The surface this binder covered was a patch of helices on EspC, an excreted virulence factor of the type VII (ESX) secretion system from Amycolatopsis. The patch mixed small and hydrophobic residues with charged and polar ones, and the binder was a nanobody (VHH) of 118 residues. All structures and binding outcomes here were computed predictions, not measurements.

Target sequence: MSDIEVALEALRSDAGTWDLAADNLNQARGIVAPLELGPREVMSYAAARGFDRRYNDMRAKLDSLLAQGAENFRGIAGSLLNGAAIYEQAEADHASHLGKLDGH

Starting nanobody: QVQLVEYGGGSVQAGGYLRLSCVASGSTSSIILTGWYRQAPGKERELVASILRSGGTNYADSVKGRFTISRDNAKNTVYLQMNSLKPEDTAVYYCAAIGLGEHKGTYWGQGTQVTVSS

Predicted starting complex, target first:
């Protein structure tokens, strides 16, 4: 296997890892989503002091950060995969042209 | 083995629309990304739009807002909706799928011509 073929396989594998990491961040969002609190889920004093609202604001920020991370990781995965595909196709075209010129 | 067949190419006037389809068959469970690429005469092949198995999409800057990639997993089909077509979009459009594991590598379709006349 050529050094270039090994590098292309590594890029594709790395992209898979980034995409899996994005899925893991989105799974964490699934853990965070049901943790929303209403006034009935806290003591009356805590609800009067806005504990449920402050807690839910922090939960929403965490969810947003997880979503941003997942989106960034998907972007990395896509860039690696698209780059590998275009590079590989260009190399195949160059090899085909060399074969035609050689006449064998 | 993964086989890809493109449908939906043709000729259209500027401002028109086309929808391309890429139907995958064979060992499709290992595919992590499917995308549309285009190659105009005398130019290198370039990304148009791609969609990851996870659902993430990527678009070339020149097509953002005009083209939309989508996927129907039940039909093993990826679509490219092309709106507001310009003569600069004229190219052969290729579908590609990228696999990991036993069916690793990039699989290309045969291409479909899209021609946009002014």
């Amino acid at each position: 296997m050529s050094d270039i073929e090994v590098a292309l396989e590594a890029l594709r594998s790395d992209a898979g890892t980034w995409d899996l990491a994005a899925d893991n961040l989105n799974q964490a969002r699934g853990i965070v989503a049901p943790l929303e609190l209403g006034p009935r889920e806290v003591m009356s004093y805590a609800a009067a002091r806005g504990f449920d609202r402050r807690y839910n604001d922090m939960r929403a920020k965490l969810d947003s950060l997880l979503a941003q991370g997942a989106e960034n990781f998907r972007g990395i995965a896509g860039s690696l995969l698209n780059g590998a595909a275009i590079y590989e196709q260009a190399e195949a075209d160059h090899a085909s042209h060399l074969g035609k010129l050689d006449g064998h | 083995q993964v086989q890809l067949v493109e449908y939906g190419g043709g000729s259209v006037q500027a401002g028109g629309y086309l929808r391309l389809s890429c139907v995958a068959s064979g060992s499709t469970s290992s595919i992590i990304l499917t995308g549309w690429y285009r190659q105009a005469p005398g130019k290198e092949r370039e990304l148009v739009a791609s969609i990851l198995r996870s659902g993430g999409t990527n678009y070339a800057d020149s097509v953002k807002g005009r083209f939309t990639i989508s996927r129907d997993n039940a039909k093993n089909t990826v679509y490219l909706q092309m709106n507001s077509l310009k003569p600069e979009d004229t190219a052969v459009y290729y579908c590609a799928a990228i696999g990991l594991g036993e069916h690793k590598g990039t699989y290309w379709g045969q291409g479909t011509q899209v021609t946009v006349s002014s």

Numbering ran sequentially along each chain, with no antibody scheme. At the start, the binder's CDR1 rested on target L81, CDR2 reached target D19, R74, A77 and N82, and CDR3 met target E9, R12, L81, A85 and E88. Framework residues covered target N82, A85, I86 and Q89. Each variant was made by substitution in the baseline, the best binder so far.

L52→Y/S54→A weakened predicted binding sharply. Binder L52 had lain against target R74 and A77, while S54 had hydrogen-bonded to target D19 and R74. The variant could not be placed reliably on the target. Alanine lacks serine's hydroxyl and tyrosine needs more room than leucine, so either substitution could have been responsible.

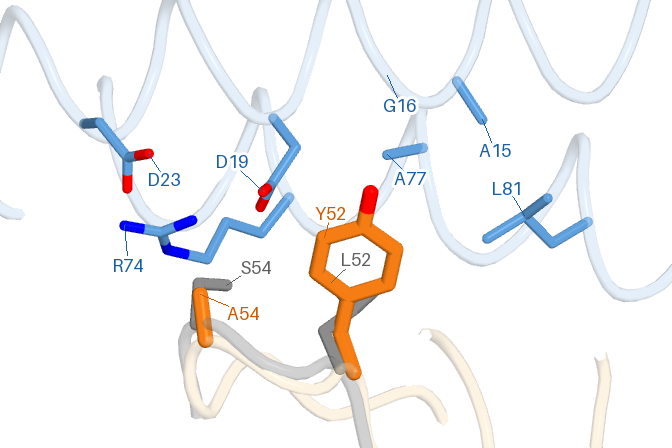
L52→Y/S54→A near target D19, R74 and A77, with old side chains gray, new ones orange and target residues blue. In every panel, a dashed line is a polar contact in that particular model; the text follows the consensus of the predictions, so the two can differ.

With I98→L/G105→L present, the binder's modelled hold loosened greatly. Binder I98 had nestled against target R12, L81 and A85, whereas G105 had only grazed target R12. No dependable binding arrangement emerged. Moving a branch at position 98 may have spoiled the fit, or replacing glycine may have strained the loop.

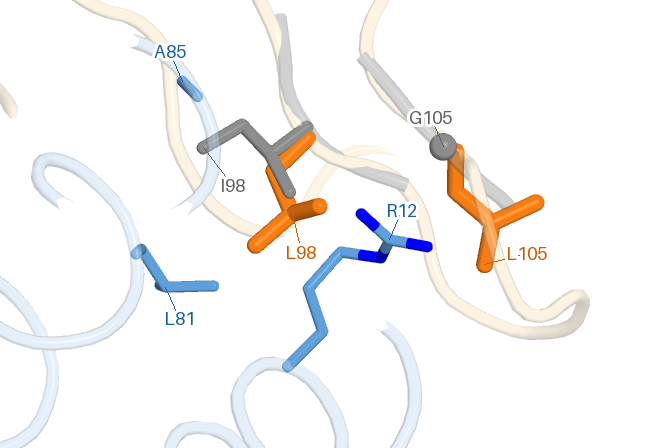
I98→L/G105→L laid onto the baseline's pose, beside target R12, L81 and A85.

Frankly, L33→E/G56→Y looked like a long step backward in the prediction. Binder L33 had leaned on target L81, and G56 had scarcely reached target R74. The new contacts were uncertain. Putting a carboxylate against leucine is generally costly, but this pair alone could not separate the substitutions.

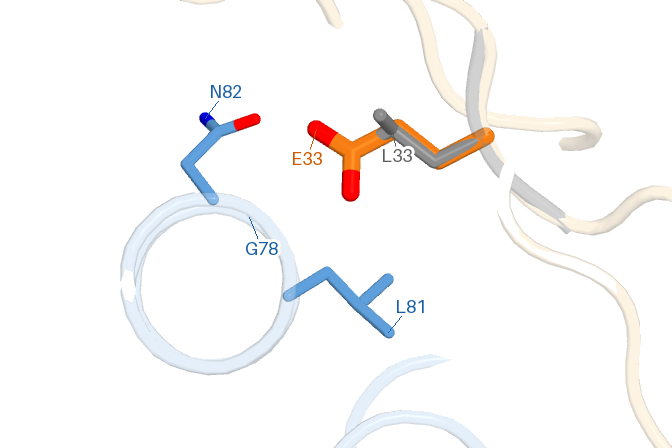
L33→E superimposed on the baseline's pose, with target G78, L81 and N82.

Judged against the baseline, the predicted hold of T106→K was far looser. The binder's threonine had touched target A85 and hydrogen-bonded to target E88. Lysine might in principle pair with that glutamate, yet no convincing complex formed. Its length or charge may have been awkward so near target R12.

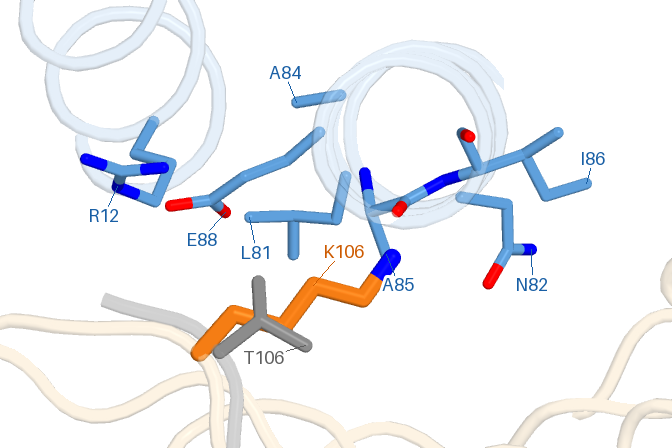
T106→K overlaid on the baseline's pose, among target R12, A85 and E88.

When S50→I was introduced, computed binding became much weaker. Binder S50 had hydrogen-bonded to target N82, which an isoleucine side chain cannot do. The variant's placement was unreliable, leaving the lost hydroxyl and added bulk as plausible causes.

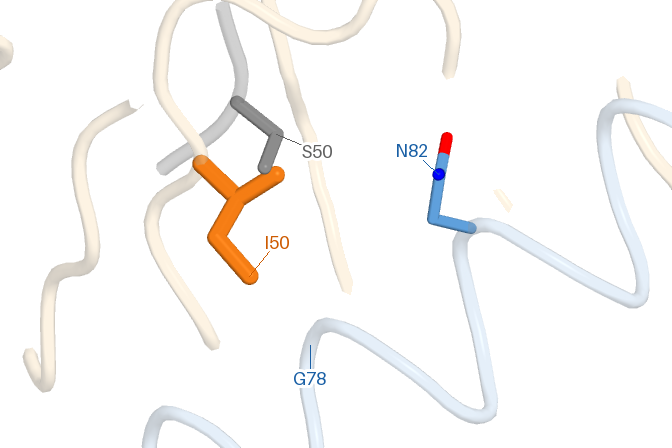
S50→I beside target G78 and N82.

Once G56→Y/T106→V was built in, the target was predicted to find the binder a tighter partner. Where glycine had offered almost nothing, binder Y56 lay across target E71, R74 and G75. A flat ring suits such a spot, where a glycine leaves the helix exposed between long side chains. Binder V106 kept the contact with target A85 but gave up the hydrogen bond to E88. Elsewhere, binder L52 lost target A77 and binder I98 lost target A85.

Neither substitution could be credited alone, and both entered the baseline. Since tyrosine was accommodated here, L33→E became the likelier cause of the earlier setback.

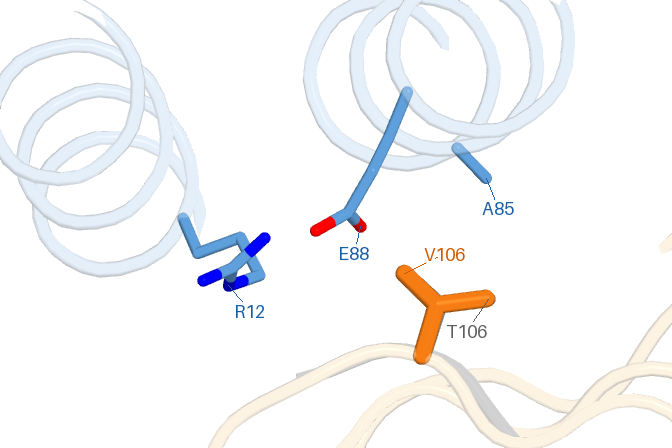
T106→V with target R12, A85 and E88.

L33→I/I98→P severely weakened predicted binding. Both original binder residues had pressed on target L81, with I98 also meeting target R12, and the variant found no trustworthy position. Proline may have distorted CDR3 by restricting its backbone, although the reshaped side chain at position 33 could also have contributed.

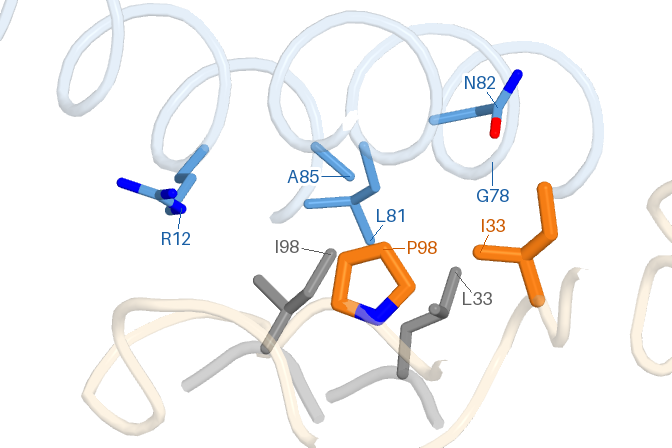
L33→I/I98→P around target R12, L81 and A85.

With S50→L/N58→E in place, the modelled grip loosened. Binder position 50 traded its hydrogen bond to target N82 for packing against G78, while position 58 merely shifted from brushing target N82 to brushing G75. New packing of binder Y37 on target N82 and binder V106 on target E88 did not compensate. The result again suggested that the serine's bond mattered, though the added charge was not tested separately.

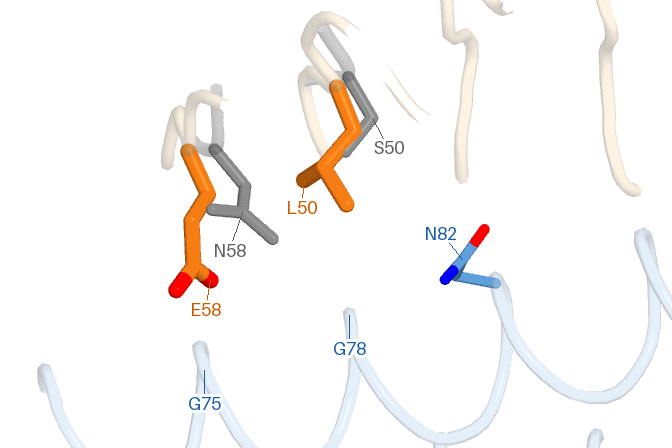
S50→L/N58→E facing target G75, G78 and N82.

I32→L honestly looked like a wash in the prediction. The binder's leucine kept the contact with target L81 and also reached D19, while binder S54 lost its hydrogen bond to target R74. Gain and loss may have cancelled, and the baseline kept isoleucine.

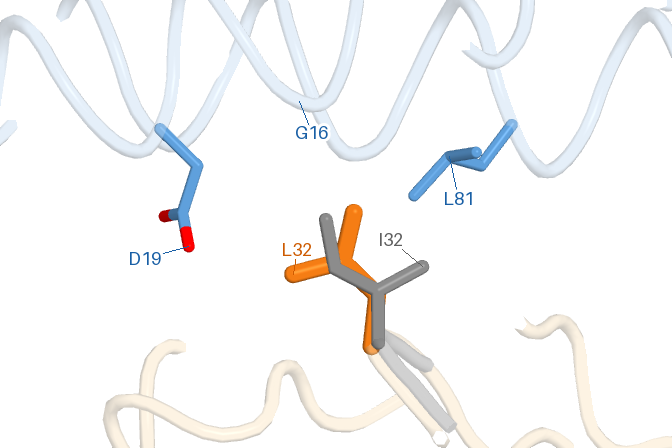
I32→L next to target G16, D19 and L81.

Compared with the baseline, S54→L/K104→T had a far looser computed hold. Binder S54 had hydrogen-bonded to target R74, and binder K104 had formed a salt bridge with target E9. Leucine has no hydroxyl and threonine no charge, so either loss could have mattered, but the complex was too uncertain to tell.

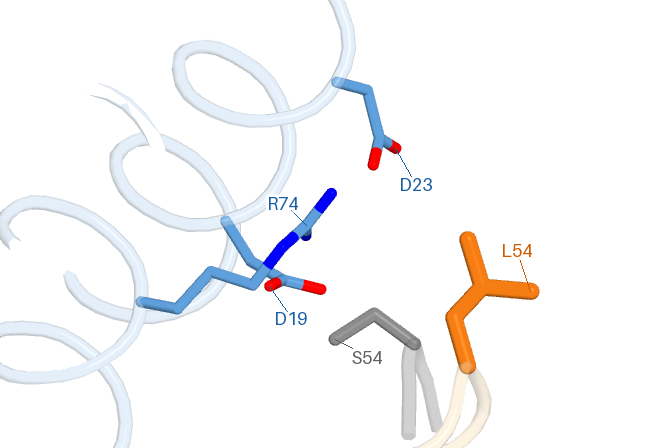
S54→L laid onto the baseline's pose, near target D19, D23 and R74.

When L52→H/L100→H was introduced, predicted binding fell steeply. The binder's leucines had rested on target R74 and R12, respectively, and no credible arrangement was found without them. Arginine has a hydrocarbon stem that leucine can pack against, and a polar, rigid histidine ring may have served less well at either site.

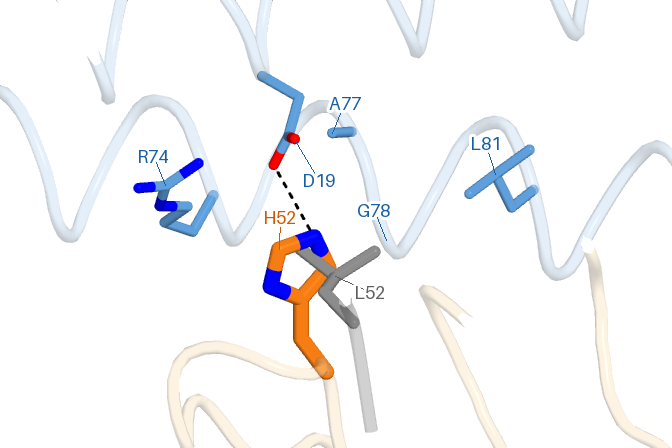
L52→H among target D19, R74, A77 and L81.

With S50→T/I98→D engineered in, the binder was expected to be a much looser partner. Binder S50 had bonded to target N82, and I98 had packed against target R12 and L81. The new contacts could not be established. Threonine retains a hydroxyl, so burying aspartate beside target L81 seemed the greater liability, though this remained an inference.

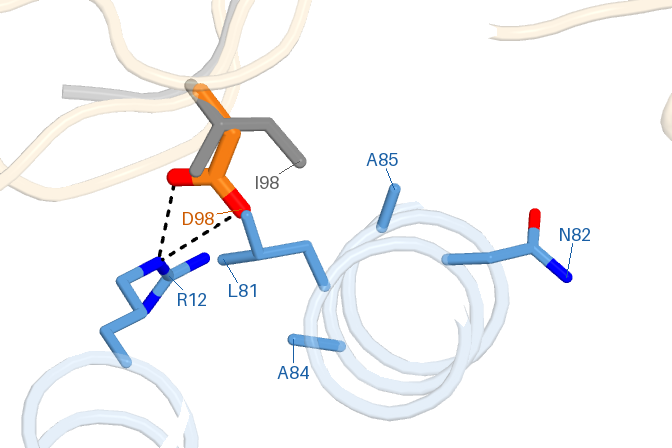
I98→D with target R12, L81 and A85.

T57→I/N58→Q improved predicted binding. Binder N58 had only skimmed target N82, whereas Q58 settled against target G78 and hydrogen-bonded to S79. Glutamine carries the same amide one carbon farther out, which probably supplied the reach. Binder position 57 made no steady target contact before or after, but an indirect contribution could not be excluded. Both substitutions were carried forward.

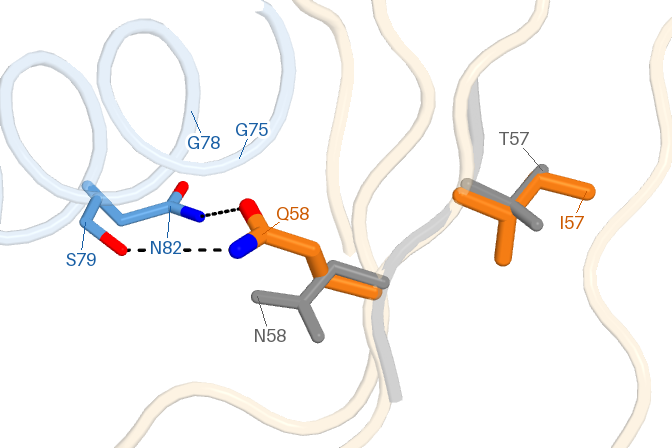
T57→I/N58→Q alongside target G78, S79 and N82.

With L52→V present, the binder's predicted hold slackened markedly. Leucine had packed against target R74, but the shorter valine made only glancing contact with target D19 and G78. Binder Q58 gained a hydrogen bond to the backbone of target S79, to little avail. This single substitution suggested that position 52 needed enough length to reach the arginine.

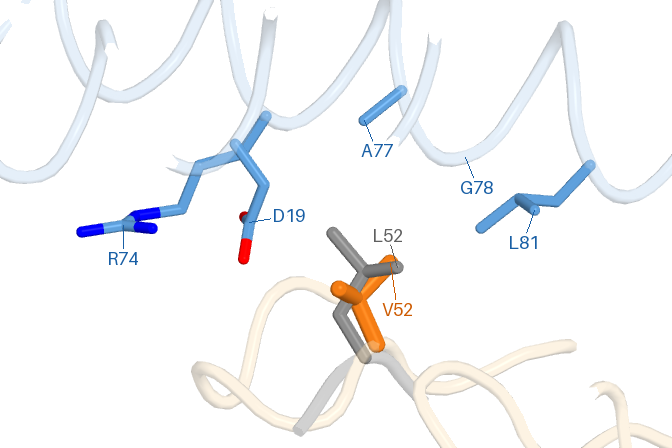
L52→V near target D19, R74 and G78.

Set against the baseline, K104→N had a firmer modelled hold. The lysine's salt bridge to target E9 disappeared, but asparagine packed against target E9 and R12 and hydrogen-bonded to the E9 backbone, R12 and S13. Binder S54 also regained a hydrogen bond to target D19. A compact amide can both donate and accept hydrogen bonds, and that network apparently outweighed a flexible charge pair. The substitution joined the baseline.

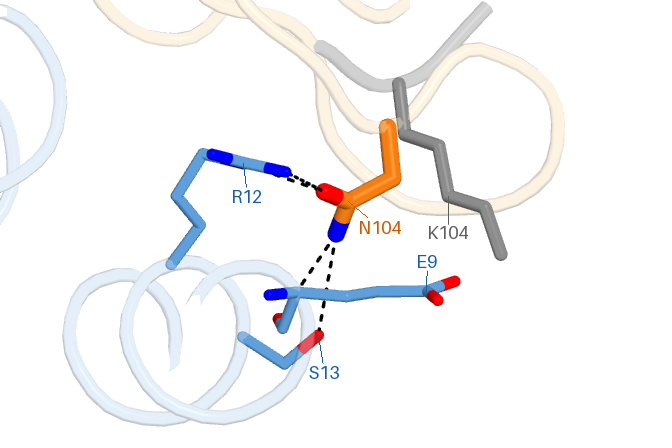
K104→N beside target E9, R12 and S13.

When I98→Y was introduced, computed binding dropped heavily. Isoleucine had contacted target R12 and L81, and tyrosine kept both, added target A84 and A85, and hydrogen-bonded to R12 and E88. Binder Q58 and V106 also gained contacts. However, binder N104 lost its packing and backbone bond with target E9, and binder S54 lost its bond to target D19. The local contacts did not explain the drop, so the larger ring may have pushed other parts of the interface out of place.

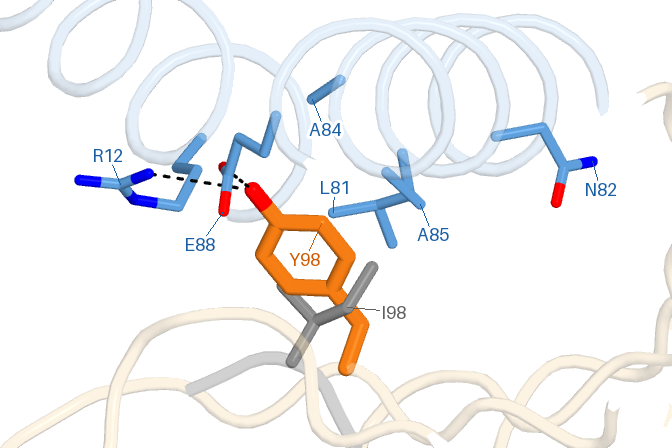
I98→Y among target R12, L81, A84, A85 and E88.

With L100→I built in, the target was predicted to find the binder an essentially unchanged partner. Either isomer packed against target R12, suggesting that the position of the branch mattered little here. The baseline kept leucine.

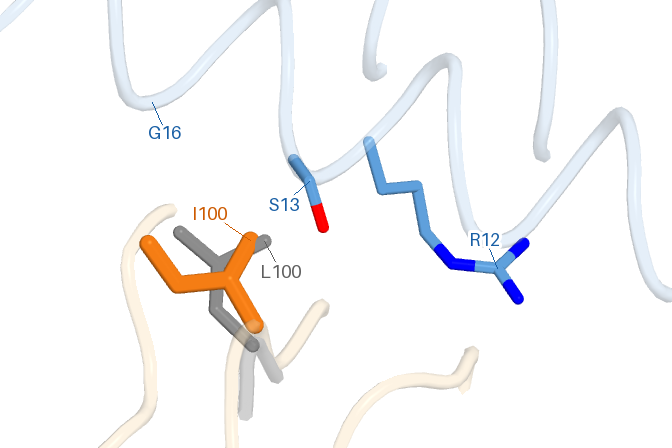
L100→I near target R12, S13 and G16.

The best design overall carried G56→Y/T57→I/N58→Q/K104→N/T106→V. It was predicted to bind far better than the starting nanobody, with moderate confidence in the modelled interface.

Final nanobody: QVQLVEYGGGSVQAGGYLRLSCVASGSTSSIILTGWYRQAPGKERELVASILRSGYIQYADSVKGRFTISRDNAKNTVYLQMNSLKPEDTAVYYCAAIGLGEHNGVYWGQGTQVTVSS

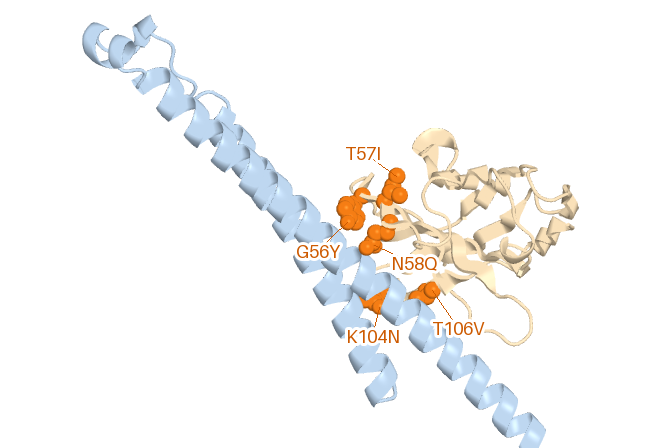
The whole final complex, with the target pale blue, the binder pale orange and side chains that differ from the start as orange spheres.

Against this target, the predictions favored aliphatic side chains of well-matched size at the center: binder I32, L33 and I98 around target L81, binder L52 against target R74, and binder L100 against target R12. Positions 32 and 100 accepted either leucine or isoleucine, whereas every variant that altered 33, 52 or 98 fared far worse, often with another substitution alongside. The binder's framework residues Y37, R45, L47 and W108 extended the interface but were never varied.

Around that center, the predictions favored neutral hydrogen-bonding groups: serine at binder position 50 for target N82, serine at 54 for target D19 and R74, glutamine at 58 for target S79, and asparagine at 104 for target E9, R12 and S13. They also favored tyrosine at binder position 56 over target E71, R74 and G75, together with valine at 106 on target A85. They argued against shortening position 52, putting a bulky ring at 98 or placing lysine at 106. Larger hydrophobic residues at 50 also fared badly, and the paired variants cautioned against removing the hydroxyl at 54 or bringing an acidic side chain up to target L81.